# Reading a cupin–minibinder interface through its substitutions

The binder covers a patch of strands and loops on a cupin, where aromatic side chains sit among polar and charged groups. The binder itself is a helical miniprotein of 79 residues. All structures and outcomes here come from computation, and none has been measured.

Target sequence: MNDLSRRHFMRVMSGLALTAPALFSRYATAAPTAQNVQLLRLERNGWVPNNPHLPVIIYQNVLPKAAEMTSPTESLFEKNSWPPQWVASIFTFHHYHSTAHEVLGCVSGNAKVMLGGPGGHVINMSAGDVALLPAGTGHFNDGSSDDFQVVGAYPPHQQWDICRAAPTPEMLQRISQLPFPDSDPVAGQTGPLTHSWQKA

Starting binder: MEKFSIAEEIYKILSKKNPKKEFRLPKALLFIIKELDDDIAKDLIKQFNLTEEDMEKVREIVKENREKVDEEFKEKLSE

Each design is compared with the parent, meaning the best sequence so far. Cupin residues are always marked "target"; all others belong to the binder.

## 1. D37->E + L77->F

Loop residue D37 forms a salt bridge with target R164, and L77 in helix 4 rests against target Q159. When both substitutions enter the parent, predicted binding is greatly weakened, so neither is kept. No reliable pose emerges, leaving no contacts to show whether the longer acid or the bulkier ring is responsible.

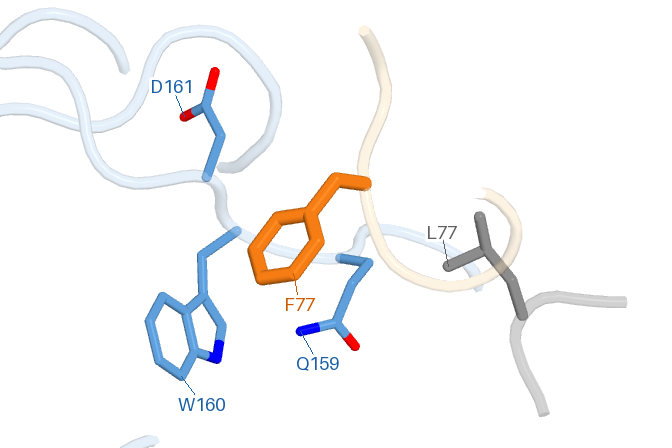
L77->F laid onto the parent's pose near target Q159, W160 and D161, with the old side chain gray, the new one orange and target residues blue. These views use one predicted model apiece and draw its polar contacts as dashes; the description keeps to bonds found in a majority of the models.

## 2. E22->T

E22 sits in a loop with no consistent target contact. The affinity prediction is an improvement, and this becomes the parent. T22 makes a backbone-to-backbone hydrogen bond with target V87, while I32 gains contact with target F91. Threonine favors extended conformations, which may help the loop lie along the target strand, though removing the charge could also matter.

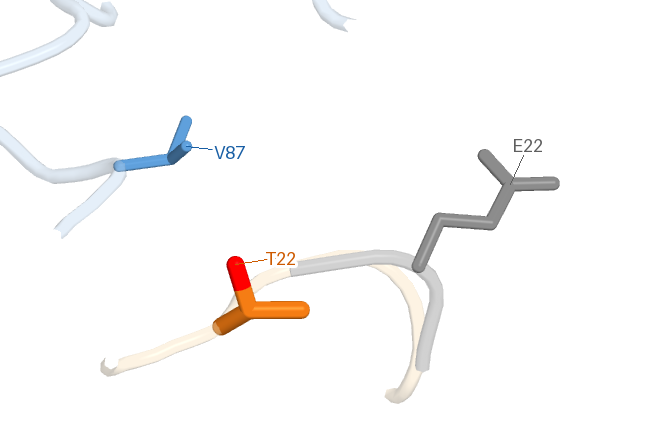
E22->T beside target V87, with the old binder laid onto the new pose.

## 3. T22->F + F31->P

T22 holds that backbone bond, and F31 in helix 2 lies against target W160, D161 and I162. Should the binder carry both substitutions, its affinity is expected to rise sharply. Both are carried forward.

F22 keeps the bond and adds packing against target V87, while P31 touches the same residues as F31. Elsewhere, R24 meets target P84 and the E35 backbone bonds to target R164, although D39 loses its salt bridge there and A28 leaves target W86. Compact proline may seat helix 2 better, but the gain belongs to the pair.

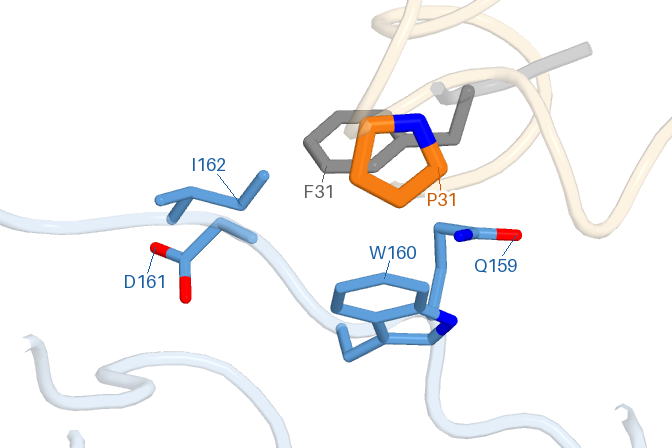
F31->P with target Q159, W160, D161 and I162.

## 4. A28->I + K46->L

A28 in helix 2 touches target Q85, while K46 in helix 3 has no regular partner. With these substitutions, modelled binding is essentially unchanged, and the parent stays. I28 retains its contact and adds packing and a backbone hydrogen bond to target W160, while L46 remains unengaged. The added contacts bring no evident benefit.

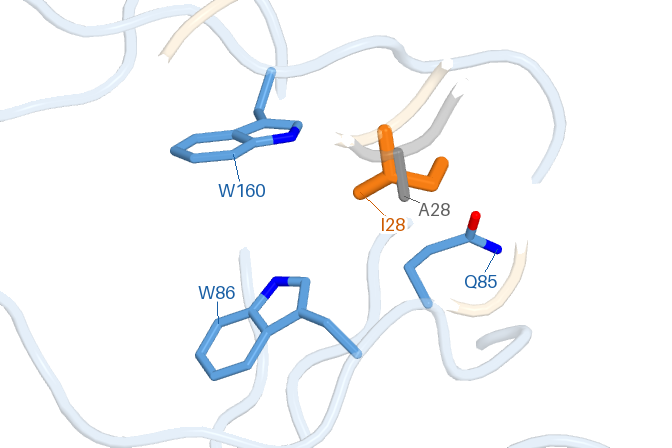
A28->I with target Q85, W86 and W160.

## 5. I32->G

I32 in helix 2 sits against the rings of target F91 and W160. The affinity forecast is a steep decline, and the design is dropped. The binder can no longer be placed with confidence. Glycine probably costs both hydrophobic packing and helix stability.

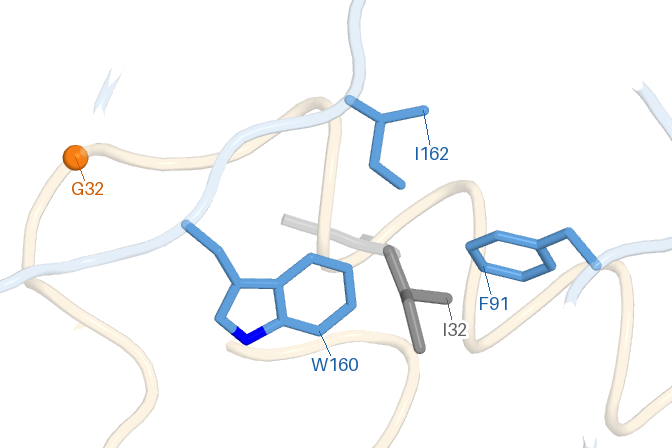
I32->G laid onto the parent's pose near target F91, W160 and I162.

## 6. K21->R

Loop residue K21 touches target A88 and hydrogen-bonds to the backbone of target F148. Should arginine replace it, affinity is predicted to hold steady, so lysine stays. R21 preserves both interactions and adds a hydrogen bond to target Q149, which may earn little in competition with water.

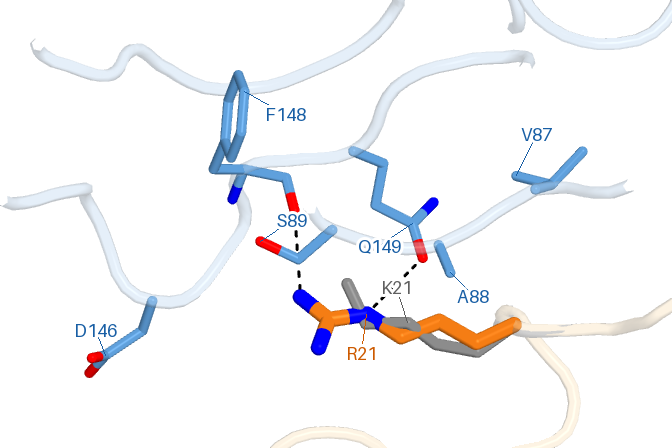
K21->R with target V87, A88, S89, D146, F148 and Q149.

## 7. K76->Y

K76 in helix 4 leans on target Q159. When tyrosine is introduced, predicted binding improves, making this the new parent. Y76 keeps that contact and both touches and hydrogen-bonds to target W160. Backbone hydrogen bonds also appear from A28 to target W160 and from E79 to target H157. An uncharged side chain with a hydroxyl may suit this target loop better than lysine does.

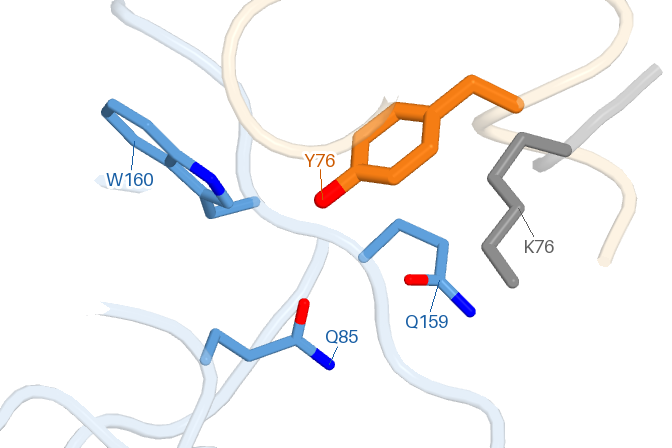
K76->Y with target Q85, Q159 and W160.

## 8. F23->Q + Y76->S

Loop residue F23 contacts target W86, and Y76 engages target Q159 and W160. The computed result is a decline in affinity, so the parent stands.

Q23 only grazes target V87, and S76 reaches target Q159 alone. Backbone bonds vanish between F22 and target V87, R24 and target Q85, and A28 and target W160, though A28 now touches target Q85 and W86. F23 may hold its loop against the strand, but this pair cannot separate the two effects.

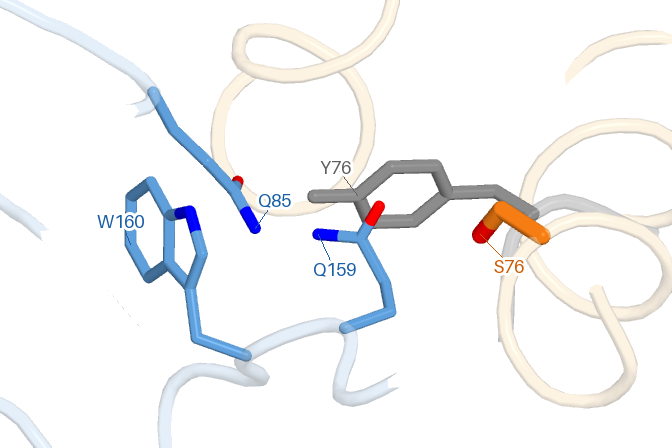
Y76->S with target Q85, Q159 and W160.

## 9. P31->K + E79->I

P31 nestles against target W160, D161 and I162, while the backbone of terminal E79 bonds to target H157. If the binder carries both substitutions, its expected affinity falls sharply, and neither is retained.

K31 touches only target W160, and I79 merely brushes target Q159. A28 loses its bond to target W160, and E35 loses its backbone bond and salt bridge to target R164. This suggests a displaced helix 2, although the terminal substitution may contribute.

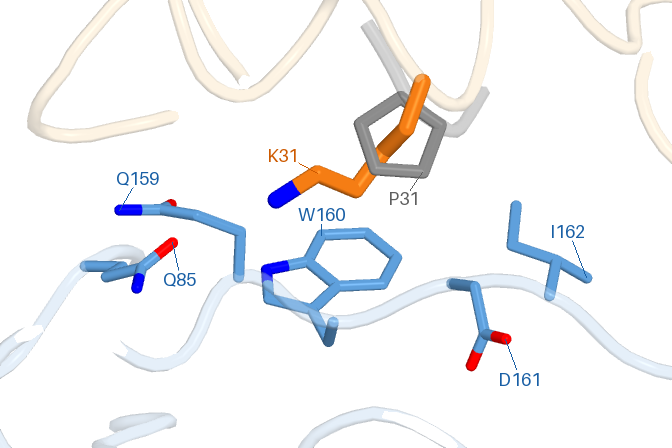
P31->K with target Q85, Q159, W160, D161 and I162.

## 10. F22->L

F22 pairs with target V87 through the backbone. When leucine takes its place, predicted binding is about the same, and F22 stays. L22 makes the same bond, suggesting that the position does not need an aromatic ring.

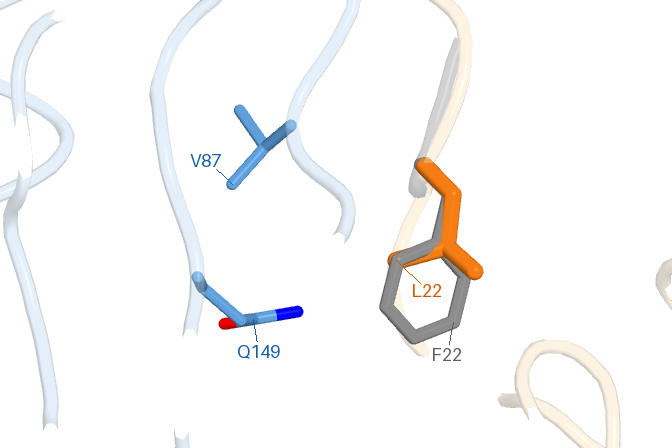
F22->L with target V87 and Q149.

## 11. F22->Y + A28->L

F22 and A28 use their backbones to bond with target V87 and W160, respectively. The affinity prediction shows no real departure from the parent, which is retained. Both bonds survive, L28 adds contact with target Q85, and E79 loses its bond to target H157. Reliance on the main chain probably explains the tolerance at both positions.

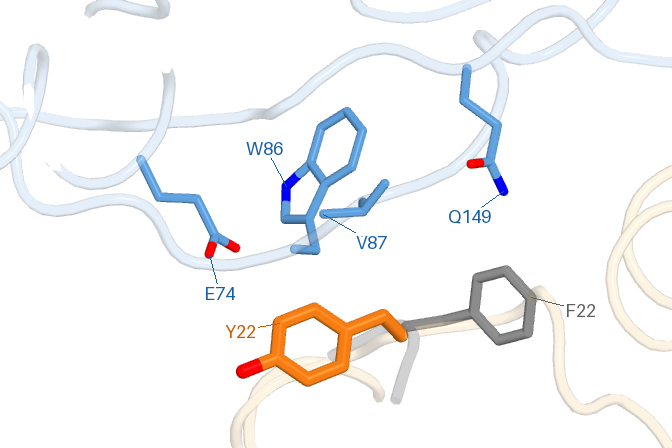
F22->Y with target E74, W86, V87 and Q149.

## 12. D37->A + L77->I

D37 pairs with the charge of target R164, and L77 contacts target T99 and Q159. Should both be replaced, affinity is predicted to drop steeply, so the parent stays. There is no dependable pose to inspect. Alanine cannot form the salt bridge, and branched isoleucine might fit helix 4 less well; either could contribute.

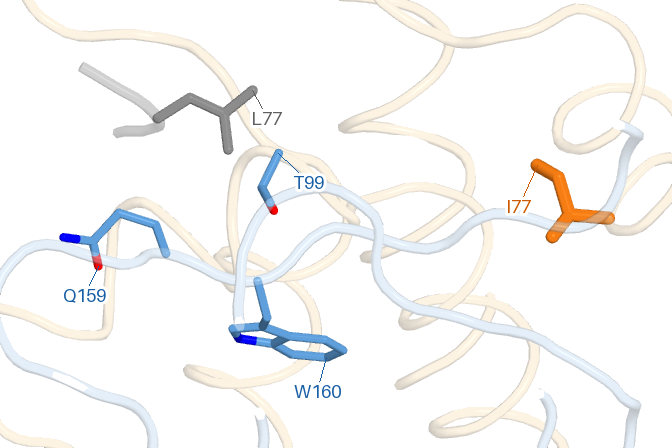
L77->I laid onto the parent's pose near target T99, Q159 and W160.

## 13. E35->S + Y76->S

E35 in helix 2 touches target I162 and holds target R164 by a salt bridge and a backbone bond, while Y76 engages target Q159 and W160. With serine at both positions, modelled binding is essentially unchanged, and the parent remains.

S35 keeps only the contact with target I162. S76 touches and hydrogen-bonds to target Q159, which also gains a bond from the K27 backbone, and K21 bonds to the backbone of target F148. These gains may offset the losses. Tolerance of S76 here also points toward F23->Q as the likelier problem in design 8.

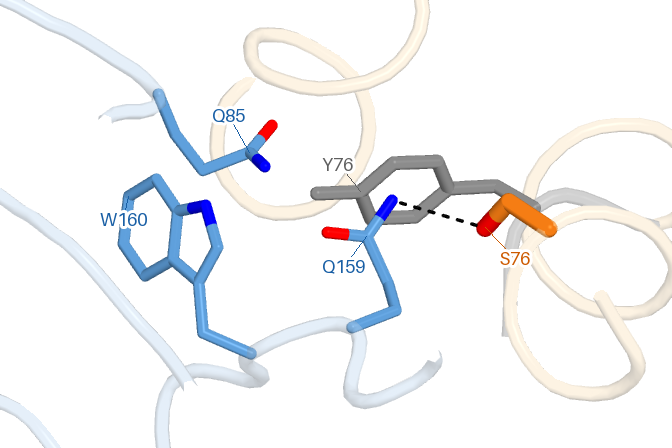
Y76->S beside target Q85, Q159 and W160.

## 14. R24->F + L77->R

Loop residue R24 touches target P84 and Q85 and hydrogen-bonds to both backbones, while L77 rests on target T99 and Q159. The forecast is lower affinity, and the design is set aside.

F24 adds contacts with target E74 and W86 but loses the bond to target P84. R77 gives up target Q159 and lies near target R174, while Y76 loses its packing against target W160. Repulsion between the arginines and the missing hydrogen bond are both plausible costs.

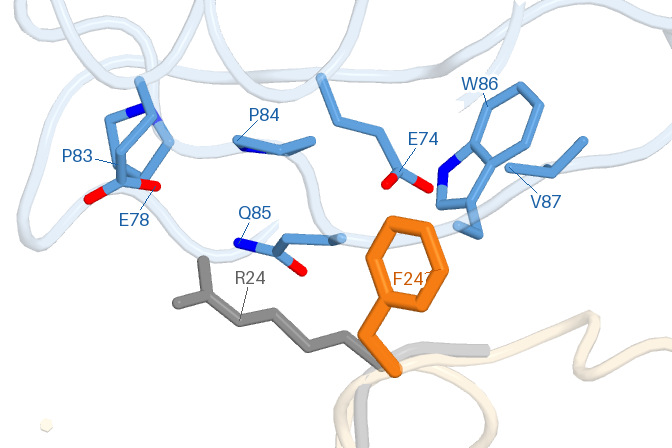
R24->F with target E74, E78, P83, P84, Q85, W86 and V87.

## 15. D37->A

D37, the salt-bridge partner of target R164, now changes alone. Should the binder carry alanine here, its predicted affinity falls sharply, so aspartate stays. No trustworthy pose is found. This substitution is enough to produce a decline like that of design 12, probably through loss of the charge pair.

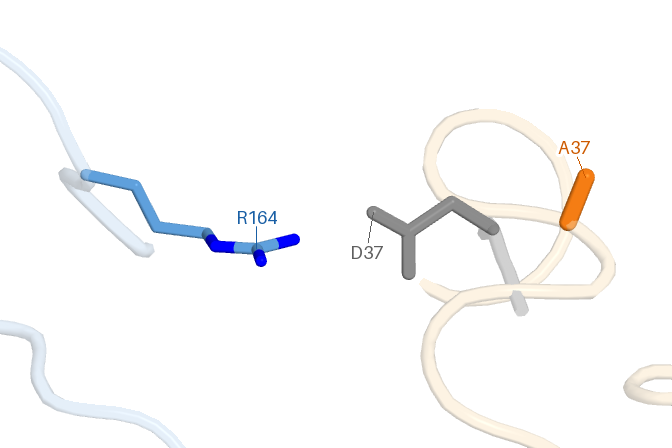
D37->A with target R164.

## 16. D37->F

The same aspartate facing target R164 becomes an aromatic residue. When phenylalanine is introduced, computed binding is greatly weakened, and the parent is kept. The binder's placement is again uncertain. A ring can stack against arginine, but apparently cannot stand in for this carboxylate.

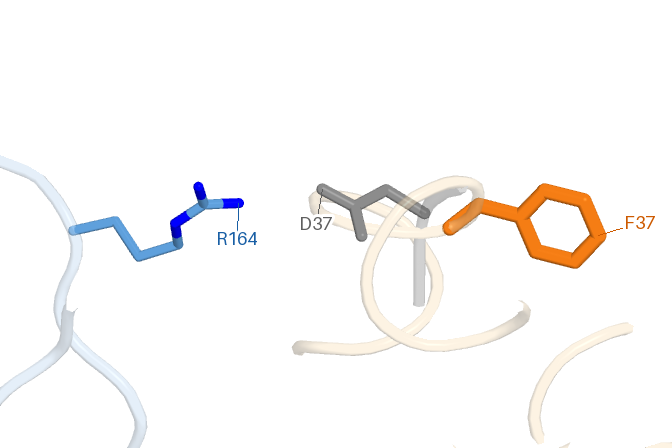
D37->F with target R164.

## 17. F22->W + F73->Y

F22 bonds to the backbone of target V87, and F73 in helix 4 contacts target D161. Predicted affinity is level with the parent, so neither substitution is adopted. W22 keeps the bond and reaches target Q149. Y73 scarcely meets target D161, P31 loses contact with it, and L77 leaves target T99. These shifts seem to be minor or to cancel.

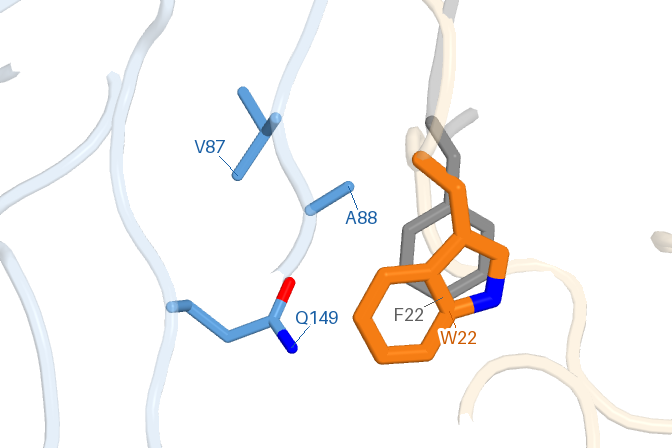
F22->W with target V87, A88 and Q149.

## What this target wants from a binder

The best overall is design 7, which differs from the start by E22->F + F31->P + K76->Y. Its predicted binding is far stronger, and its interface is modelled with confidence.

Final binder: MEKFSIAEEIYKILSKKNPKKFFRLPKALLPIIKELDDDIAKDLIKQFNLTEEDMEKVREIVKENREKVDEEFKEYLSE

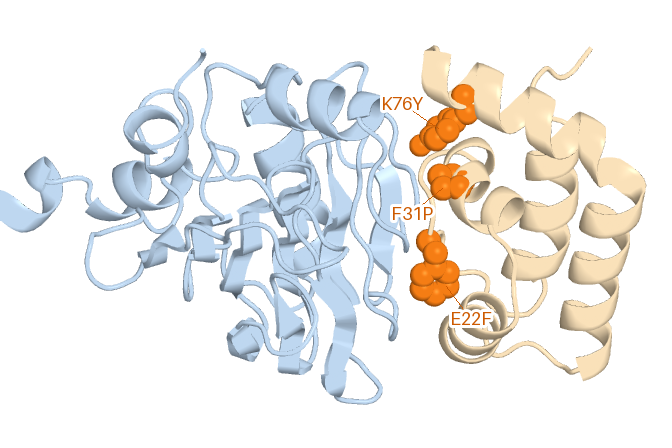
The final complex, with the target pale blue, the binder pale orange and side chains that differ from the start as orange spheres.

The predictions most clearly favor aspartate at 37, facing target R164, and a hydrophobic side chain such as isoleucine at 32, against target F91 and W160. Paired substitutions give less direct support for compact P31, aromatic F23 against target W86, hydrogen-bonding R24 and nonpolar L77. At 76, tyrosine is favored over lysine, though serine is tolerated alongside S35.

Positions 22 and 28 make backbone hydrogen bonds and accept several hydrophobic side chains. In helix 3, D39 and I40 cover target F93, D43 bonds to target T92, and Q47 bonds to target S89 and Q149, but their preferences remain untested.

The predictions argue against removing the acid at 37, or placing glycine at 32 or glutamate at 22. Glutamate at 37, glutamine at 23 and positive charges at 31 or 77 also deserve caution, although each appears only within an unfavorable pair.